Designing an antibody against an archaeal SRP19

A lysine at the end of a helix marks this site on the signal recognition particle 19 kDa protein from unclassified Candidatus Bathyarchaeota. The binder is an antibody Fv. All structures here are computed, and each effect comes from comparing predicted interfaces, with nothing measured.

Target: MIVLWPVYFDSAVTWGEGRRIPKSMAIRTPNTEDIVKAAVSVGLKAELQPSVAHPRHPWIKTGYVLVETKEPKAKVIKLIASKFPRGV

Starting binder: VH: EVKLVESGGGLVQPGGSRKLSCAASGFTDDTNAMAWVRQAPGKGPEWVAFIITIIDTTYYADTVTGRFTISRENAKNTLYLEMSSLRSEDTAMYYCARDNVGIEFATVLDYWGQGTSVTVSS VL: DVVMTQTPLSLPVSLGDQASISCRSSQSLNGKFIILLLHWYLQKPGQSPKLLIYKISERASGVPDRFSGSGSGTDFTLKISRVEAEDLGVYFCSQYFLGPFTFGGGTKLEIK

Predicted complex (target, then binder):
Amino acid sequence: MIVLWPVYFDSAVTWGEGRRIPKSMAIRTPNTEDIVKAAVSVGLKAELQPSVAHPRHPWIKTGYVLVETKEPKAKVIKLIASKFPRGV
Amino acid sequence: EVKLVESGGGLVQPGGSRKLSCAASGFTDDTNAMAWVRQAPGKGPEWVAFIITIIDTTYYADTVTGRFTISRENAKNTLYLEMSSLRSEDTAMYYCARDNVGIEFATVLDYWGQGTSVTVSS
Amino acid sequence: DVVMTQTPLSLPVSLGDQASISCRSSQSLNGKFIILLLHWYLQKPGQSPKLLIYKISERASGVPDRFSGSGSGTDFTLKISRVEAEDLGVYFCSQYFLGPFTFGGGTKLEIK
């Protein structure tokens, strides 16, 4: 199981801020539903964990996606990103 | 332009073996899914084998499991299908096909070669 | 595997007719996090299949607007509002849903 956060795919975020793919493959305002759709579209089992407001950070609702894989996380991130809309 | 060219078909006796090749050109991305799809005369297409190349995950139709092996040579953009223990029901046109990564949130075989014919006959 | 069943097997038409081709899946293709991946292909004699419609209703590049796709669940339809000679051939539906591709048996669109 690997954990995928929307920030990994965010075109408005730098590598130092959490992006994990080239900006050319990234999208604006990625969300967990897009990540699940993309993972399923390439044959990966994925489970959405919707954001719950943490008591100490009630203004931040991200969520994450769990993906069942034995492959390196960086390759899986690239594969999932390949299914996002181009130029968004 | 995107091109897929299959080769290696022909006439083979039952129980025989064949190795099909598919040369791909015009692609710059190795995150695509690729497949071998066969079509017997007068019938619909039947997928045979499927590979997601970057993660090296393979799937096989039940009708060919244990007899066929899909593989890829990344450096040469070439997809292979090694076929063994061939039967008369394996007679078909064999197509190489590839996913269009430009279609969002889907895996769809958009690029197809012209096919190579395999005939299994005594 | 998901079985795709097409009807009719043969559809004789006159040029200019409307045509309708049906595809039924053995499992529902709907889901909260599953994108419906039903596609349509046209295969002309001596050629490989060509993508016509993807994701139920999206026309592939260069496909005229006389082609339309619809459906949900297990029932899907391809319609041609006015058949032209270039539309003749065999139409296949296909799907990719949590596994390998499966295809329908085909519908031959031919002249009466």
């Amino acid at each position: 199981m690997i954990v995928l956060w929307p920030v990994y795919f965010d075109s408005a975020v730098t590598w130092g801020e959490g992006r994990r793919i080239p900006k050319s493959m990234a999208i604006r305002t990625p969300n967990t539903e897009d990540i699940v759709k993309a993972a399923v579209s390439v044959g990966l089992k994925a489970e959405l964990q919707p954001s719950v407001a943490h008591p100490r950070h009630p203004w931040i609702k991200t969520g994450y996606v769990l993906v069942e894989t034995k492959e390196p996380k960086a390759k899986v991130i690239k594969l999932i990103a390949s299914k996002f809309p181009r130029g968004v | 332009e995107v091109k897929l060219v299959e080769s290696g078909g022909g006439l083979v006796q039952p129980g025989g073996s064949r190795k099909l090749s598919c040369a791909a050109s015009g692609f710059t991305d190795d995150t695509n899914a690729m497949a071998w799809v066969r079509q017997a005369p007068g019938k619909g297409p039947e997928w045979v084998a499927f590979i997601i190349t970057i993660i090296d995950t393979t799937y096989y139709a039940d009708t060919v499991t244990g007899r066929f092996t899909i593989s890829r040579e990344n450096a040469k953009n070439t997809l292979y299908l090694e076929m063994s223990s061939l039967r008369s029901e394996d007679t078909a046109m064999y197509y190489c096909a590839r996913d269009n990564v430009g279609i969002e949130f889907a895996t769809v075989l958009d690029y197809w070669g012209q096919g190579t014919s395999v005939t299994v006959s005594s | 595997d998901v079985v795709m069943t097409q009807t009719p097997l043969s559809l004789p038409v006159s040029l200019g007719d409307q045509a309708s081709i049906s595809c039924r899946s053995s499992q529902s293709l709907n889901g909260k996090f599953i994108i419906l991946l039903l596609h349509w292909y046209l295969q002309k004699p001596g050629q490989s299949p060509k993508l016509l419609i993807y994701k139920i209703s999206e026309r592939a590049s260069g496909v005229p607007d006389r082609f339309s796709g619809s459906g949900s669940g297990t029932d899907f339809t391809l319609k041609i509002s006015r058949v032209e000679a270039e539309d003749l051939g065999v139409y296949f539906c296909s799907q990719y849903f949590l596994g390998p591709f499966t295809f329908g048996g085909g519908t031959k669109l031919e002249i009466k």

H: and L: mark the binder's heavy and light chains, each numbered sequentially rather than by an antibody scheme. Unprefixed residues belong to the target. Each candidate is compared with the parent, the best design so far.

At the start, that lysine, Lys83, forms a salt bridge with H:Asp99. The heavy chain also covers Leu79 on the same helix, while the light chain lies along a second helix, from Val36 to Ser41.

Q: What does L:Tyr96Phe do in CDR-L3?

A: Predicted affinity rises, and the swap is kept. Tyrosine lay against Ser41 and Gly43, whereas phenylalanine meets Val42. A ring without the hydroxyl probably suits this nonpolar side chain better.

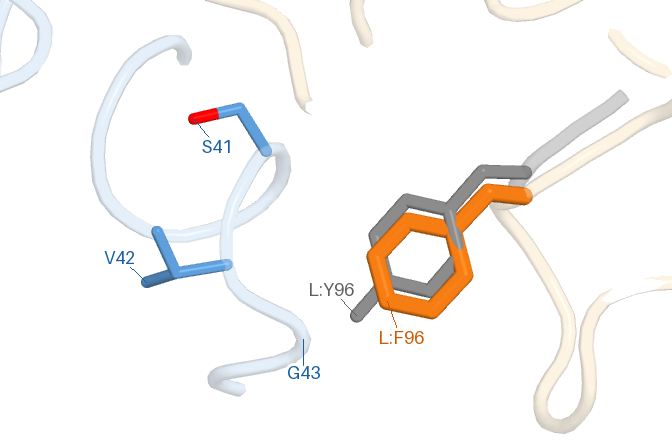
L:Tyr96Phe beside Ser41, Val42 and Gly43, with the old side chain gray, the new one orange and target residues blue. Each close-up shows one of several predicted models, with close polar atoms joined by dashes; the text follows the consensus of the predictions, so the two can differ.

Q: What follows from H:Ile55Phe/H:Phe105Tyr/L:Phe33Tyr/L:Leu37Gln?

A: Predicted affinity rises sharply, making this the parent. In CDR-H2, H:Phe55 adds Lys75 and Val76 to the isoleucine's contacts with Glu71 and Leu79. In CDR-L1, L:Gln37 hydrogen-bonds to the Ser41 backbone, where leucine had no steady contact. H:Tyr105 in CDR-H3 loses Asp34 but keeps its other partners, and L:Tyr33 still touches Glu33, Val36 and Leu48.

Nearby, H:Thr31, H:Ile54 and H:Thr57 gain hydrogen bonds to Ser82, Lys75 and Glu71 respectively, while H:Ile54 leaves Leu79. Broader packing and new polar bonds plausibly help, but no single swap can take the credit.

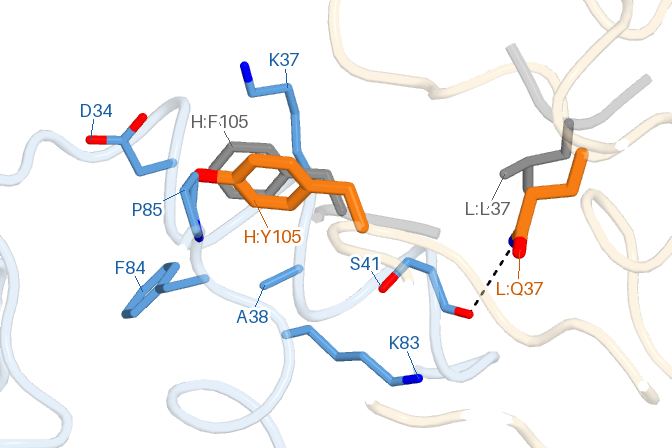
H:Phe105Tyr and L:Leu37Gln with Asp34, Lys37, Ala38, Ser41, Lys83, Phe84 and Pro85.

Q: How does H:Asp99Arg/L:Tyr33Asn/L:Phe97Arg fare?

A: Predicted affinity falls steeply, and the model cannot place the binder reliably. Arginine replaces Lys83's acidic partner with a like charge, and asparagine removes the ring lying on Val36 and Leu48. Either could hurt. L:Phe97 had no steady contact to lose.

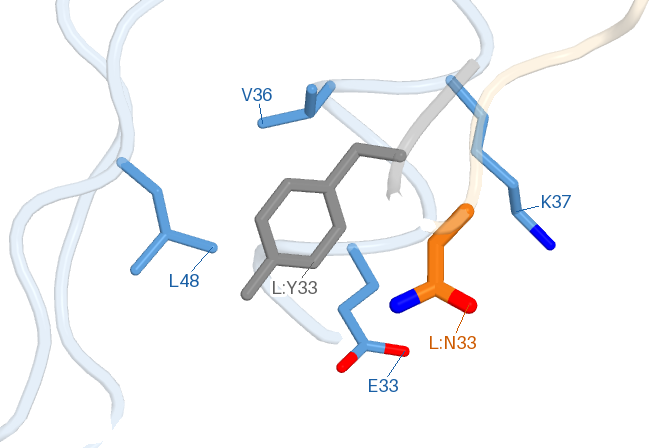
L:Tyr33Asn laid onto the parent's pose, near Glu33, Val36, Lys37 and Leu48.

Q: What about H:Asp30Lys/L:Ile35Pro/L:Phe96Trp?

A: A large fall in predicted affinity leaves the binding position uncertain. H:Asp30 in CDR-H1 paired with Lys78, which a lysine would tend to repel. Proline replaces the isoleucine against Lys37, and tryptophan may crowd Ser41 through Gly43. These effects cannot be separated here.

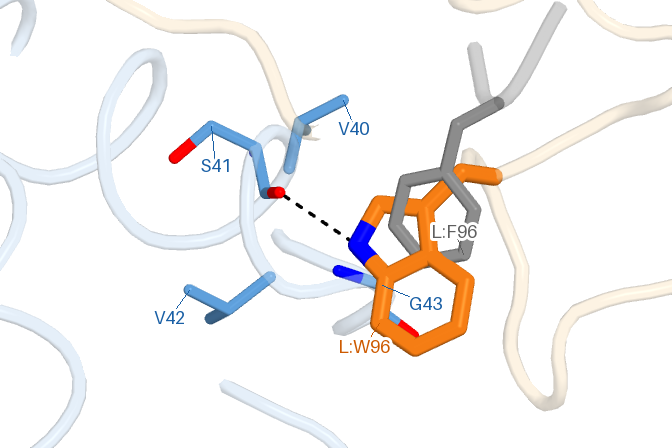
L:Phe96Trp beside Val40, Ser41, Val42 and Gly43.

Q: Where does H:Ile54Met/H:Glu104Lys/L:Phe97Tyr lead?

A: Predicted affinity drops far, with no dependable pose. H:Ile54 rested on Lys75 and Lys78, and H:Glu104 on Pro85. Flexible methionine may fit less snugly, and another positive charge may be unwelcome near this lysine-rich helix, but the old contacts do not settle it.

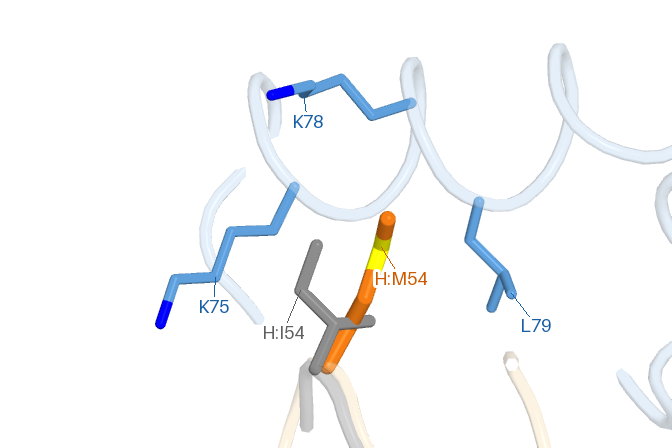
H:Ile54Met with Lys75, Lys78 and Leu79.

Q: What happens with H:Thr31Phe/H:Phe55Leu/H:Asp99Gly/L:Phe96Tyr?

A: Predicted affinity falls heavily, and no clear complex emerges. The swaps remove the hydroxyl bonded to Ser82, the ring over Val76 and Leu79, and the acid paired with Lys83. They also undo the earlier gain at L:96, so there are several suspects.

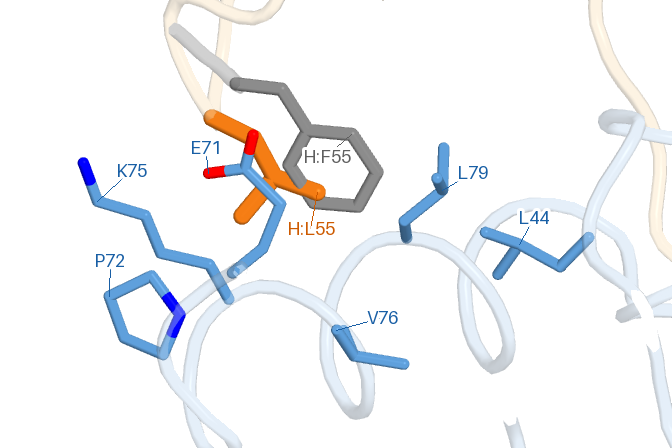
H:Phe55Leu overlaid on the parent's pose, with Leu44, Glu71, Pro72, Lys75, Val76 and Leu79.

Q: And H:Asp30Gln/H:Thr57His/L:Gln37Thr/L:Phe97Val?

A: This candidate falls far below the parent in predicted affinity and has no trustworthy placement. Glutamine cannot form the salt bridge to Lys78, histidine may disturb the threonine's hydrogen bonds to Glu71, and L:Thr37 may be too short to reach Ser41.

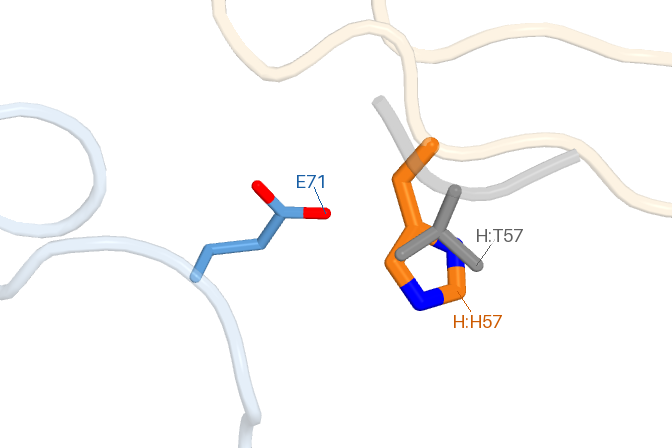
H:Thr57His laid onto the parent's pose beside Glu71.

Q: What is the effect of L:Ile34Gly?

A: Predicted affinity rises, and the glycine is carried forward. Isoleucine touched Val40, glycine makes no steady contact, and L:Tyr33 loses Glu33. The contacts do not explain the gain, though glycine may let CDR-L1 settle more comfortably.

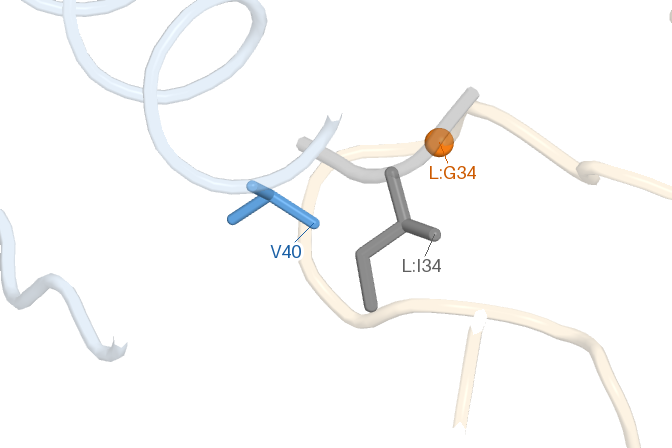
L:Ile34Gly near Val40.

Q: Next door, what does L:Ile35Pro do alone?

A: Predicted affinity plunges, and the pose becomes unreliable. Isoleucine lay against Lys37. Proline reaches less far and constrains the backbone, probably distorting the loop. It could therefore have been enough to sink the earlier candidate containing it.

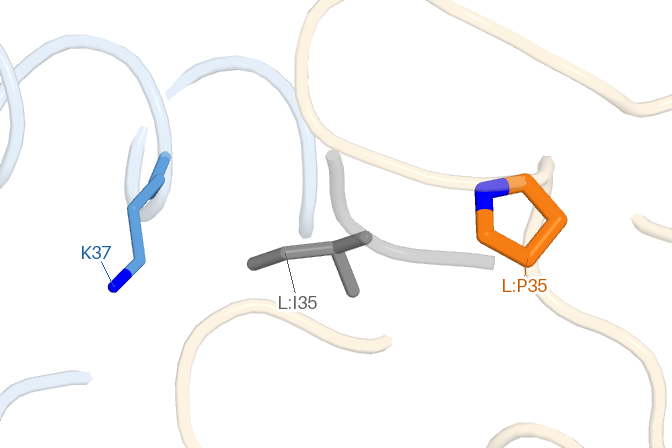
L:Ile35Pro superimposed on the parent's pose near Lys37.

Q: How does H:Phe55Glu compare?

A: Predicted affinity falls a long way, with no credible docking. The ring spanned Glu71, Lys75, Val76 and Leu79. Despite the nearby lysine, an acid probably suits this spot poorly, since it would face nonpolar side chains and another glutamate.

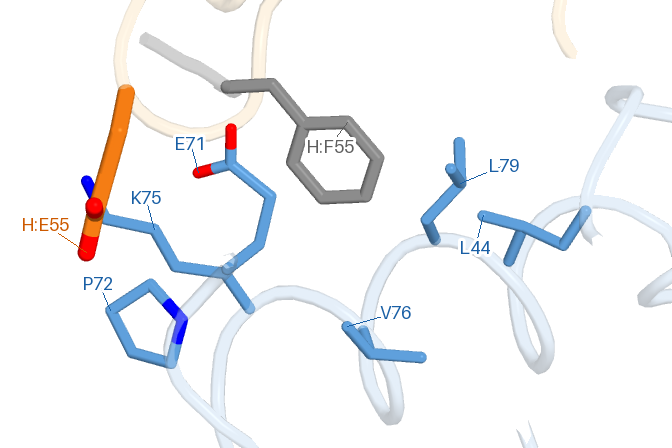
H:Phe55Glu on the parent's pose, among Leu44, Glu71, Pro72, Lys75, Val76 and Leu79.

Q: What comes of H:Asp29Ser/H:Ile52Arg/H:Glu104Pro?

A: Predicted affinity falls sharply. H:Arg52 keeps the isoleucine's contact with Leu79 and adds a hydrogen bond to the Val42 backbone, while H:Pro104 stays on Pro85. Neither residue at H:29 steadily touches the target, yet H:Asp30 loses its salt bridge and H:Thr31 leaves Lys78 and Leu79. A shift in CDR-H1 may be the cost.

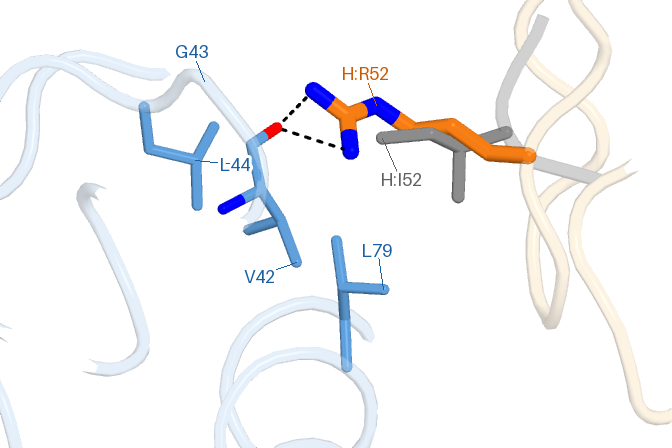
H:Ile52Arg with Val42, Gly43, Leu44 and Leu79.

Q: What does L:Phe96Val change?

A: Predicted affinity is far lower, and the model finds no convincing arrangement. Phenylalanine covered Val42 and Gly43. Valine is also nonpolar but much shorter, which suggests that this position needs reach too.

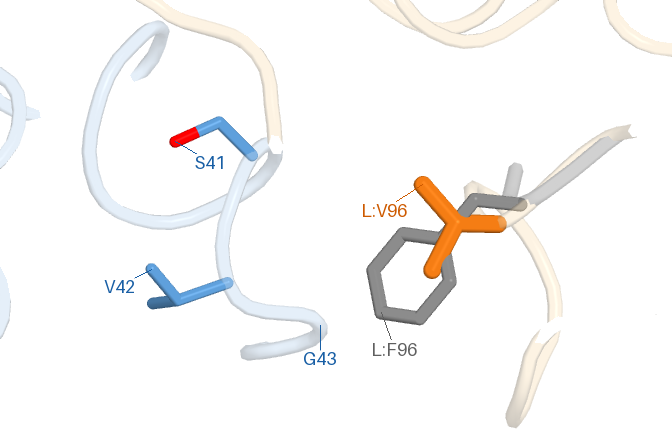
L:Phe96Val beside Ser41, Val42 and Gly43.

Q: How does H:Ile52Arg/H:Glu104Pro/L:Phe97Leu turn out?

A: Predicted affinity rises, giving a new parent. H:Arg52 retains Leu79, and both touches Val42 and bonds to its backbone, despite sitting near the positive Lys83. Proline keeps the glutamate's contact with Pro85, and L:Leu97 gives up the Val40 contact that phenylalanine had in the parent.

The same two heavy-chain swaps accompanied H:Asp29Ser in a much poorer candidate. That points to harm from the serine, help from the leucine, or both.

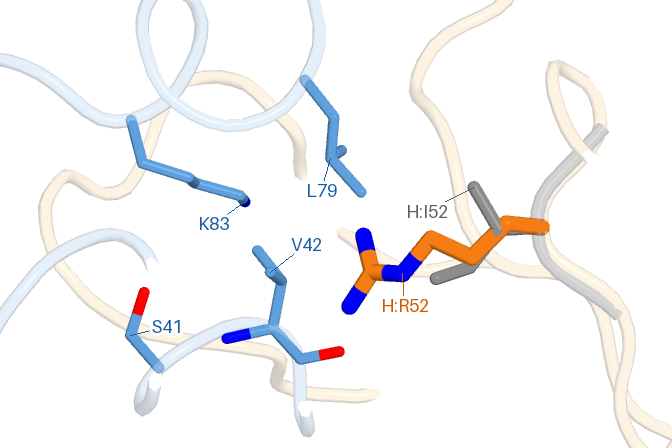
H:Ile52Arg with Ser41, Val42, Leu79 and Lys83.

Q: What results from H:Asp30Tyr/H:Thr31Val/H:Phe55His?

A: Predicted affinity falls greatly, and the placement is in doubt. Tyrosine removes the charge facing Lys78, valine alters the residue lying on Lys78, Leu79 and Ser82, and histidine offers Val76 a smaller, more polar ring. Any of these may contribute.

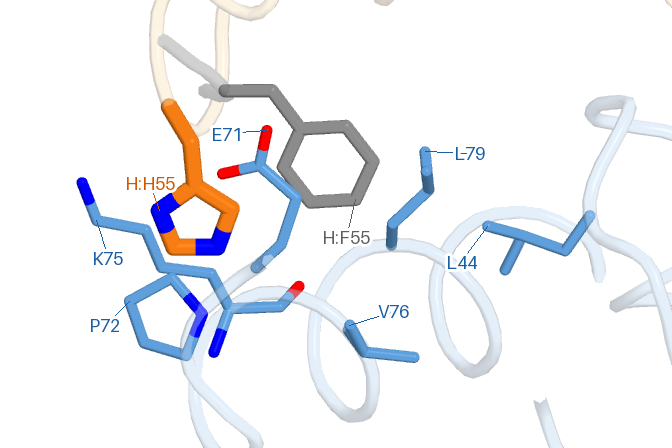
H:Phe55His laid onto the parent's pose, with Leu44, Glu71, Pro72, Lys75, Val76 and Leu79.

Q: What does H:Thr107Leu do in CDR-H3?

A: Predicted affinity falls. Threonine bonded to the Ser41 backbone through both its hydroxyl and its own backbone, whereas leucine only rests against Val42. H:Ile54 gains Leu79 and L:Tyr33 gains Val40, but H:Asp56 loses its bond to Glu71, and H:Arg52 stops packing against Val42 and moves away from Lys83. The added packing apparently does not repay the lost hydrogen bonds.

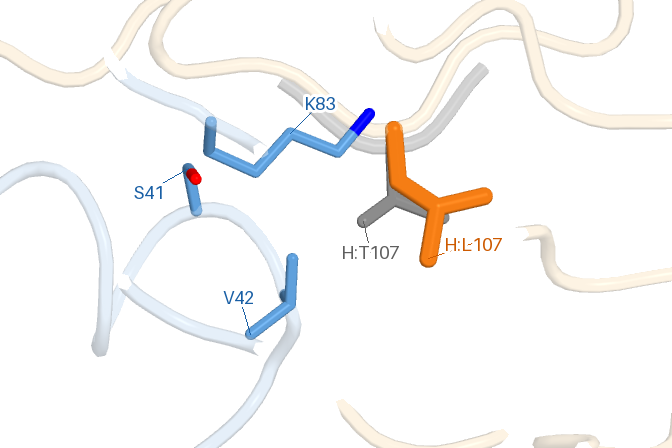
H:Thr107Leu near Ser41, Val42 and Lys83.

Q: What about H:Val101Glu/H:Thr107Tyr/L:Tyr33Val/L:Gln37Tyr?

A: There is a steep fall in predicted affinity, with no settled pose. H:Val101 only grazed Ser82 and Lys83. Bulky rings replace both side chains bonded to Ser41, and L:Val33 cannot reproduce the tyrosine's hydrogen bond to the Leu48 backbone. These are plausible causes, though none is isolated.

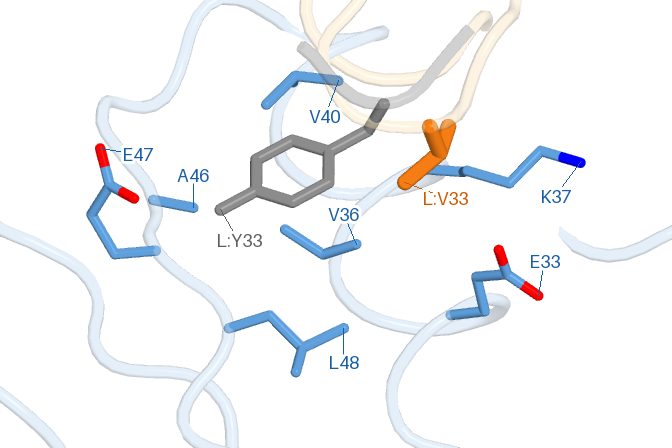
L:Tyr33Val overlaid on the parent's pose, with Glu33, Val36, Lys37, Val40, Ala46, Glu47 and Leu48.

Q: How does H:Asp30Asn/H:Tyr105Gly/L:Ile35Arg/L:Phe96Met fare?

A: Predicted affinity falls drastically, and the complex cannot be modelled with confidence. Asparagine lacks the charge for Lys78, and glycine removes the ring spanning Lys37, Ala38, Phe84 and Pro85. Arginine brings a like charge toward Lys37, while methionine replaces the ring on Val42. The blame may be shared.

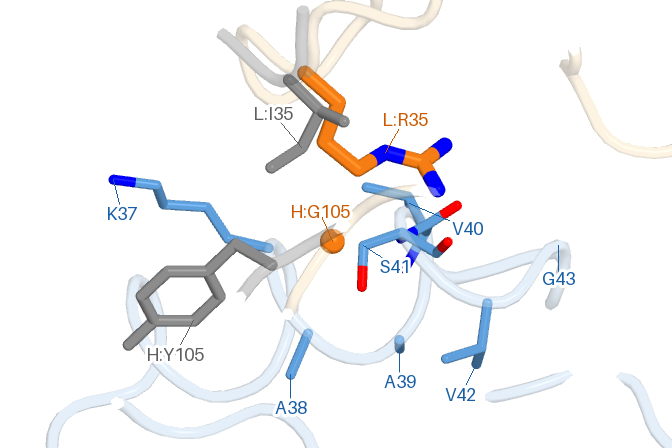
H:Tyr105Gly and L:Ile35Arg on the parent's pose, along Lys37 through Gly43.

The best design carries H:Ile52Arg/H:Ile55Phe/H:Glu104Pro/H:Phe105Tyr and L:Phe33Tyr/L:Ile34Gly/L:Leu37Gln/L:Tyr96Phe/L:Phe97Leu. Its interface is modelled confidently, and its predicted affinity is far above the start's.

Final binder: VH: EVKLVESGGGLVQPGGSRKLSCAASGFTDDTNAMAWVRQAPGKGPEWVAFIRTIFDTTYYADTVTGRFTISRENAKNTLYLEMSSLRSEDTAMYYCARDNVGIPYATVLDYWGQGTSVTVSS VL: DVVMTQTPLSLPVSLGDQASISCRSSQSLNGKYGILQLHWYLQKPGQSPKLLIYKISERASGVPDRFSGSGSGTDFTLKISRVEAEDLGVYFCSQFLLGPFTFGGGTKLEIK

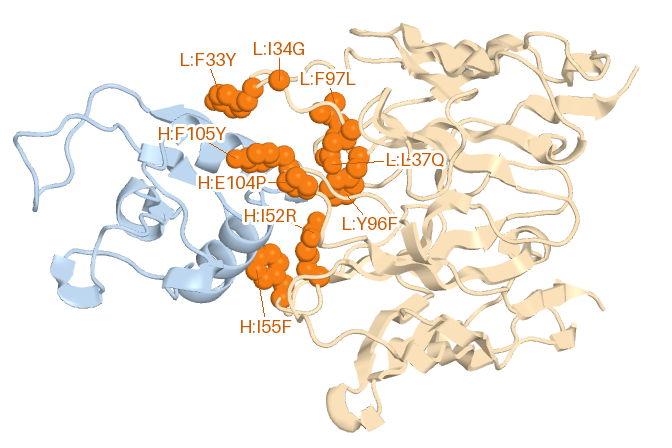
The whole final complex, with the target pale blue, the binder pale orange and side chains that differ from the start as orange spheres.

Single swaps give the firmest lessons about this target. The predictions favor phenylalanine at H:55 over Val76 and Leu79, phenylalanine at L:96 against Val42, and threonine at H:107 bonding to Ser41. In CDR-L1 they prefer glycine at L:34 beside isoleucine at L:35. They disfavor an acid at H:55, a short side chain at L:96, leucine at H:107 and proline at L:35.

Less certainly, since these positions changed only in groups, the predictions favor acids at H:30 and H:99 facing Lys78 and Lys83, aromatic rings at H:105 and L:33, and hydrogen-bonding side chains at H:52, H:57 and L:37. The favored pattern is to cover the nonpolar patches, pair the lysines with acids, and preserve the bonds to the target's backbone.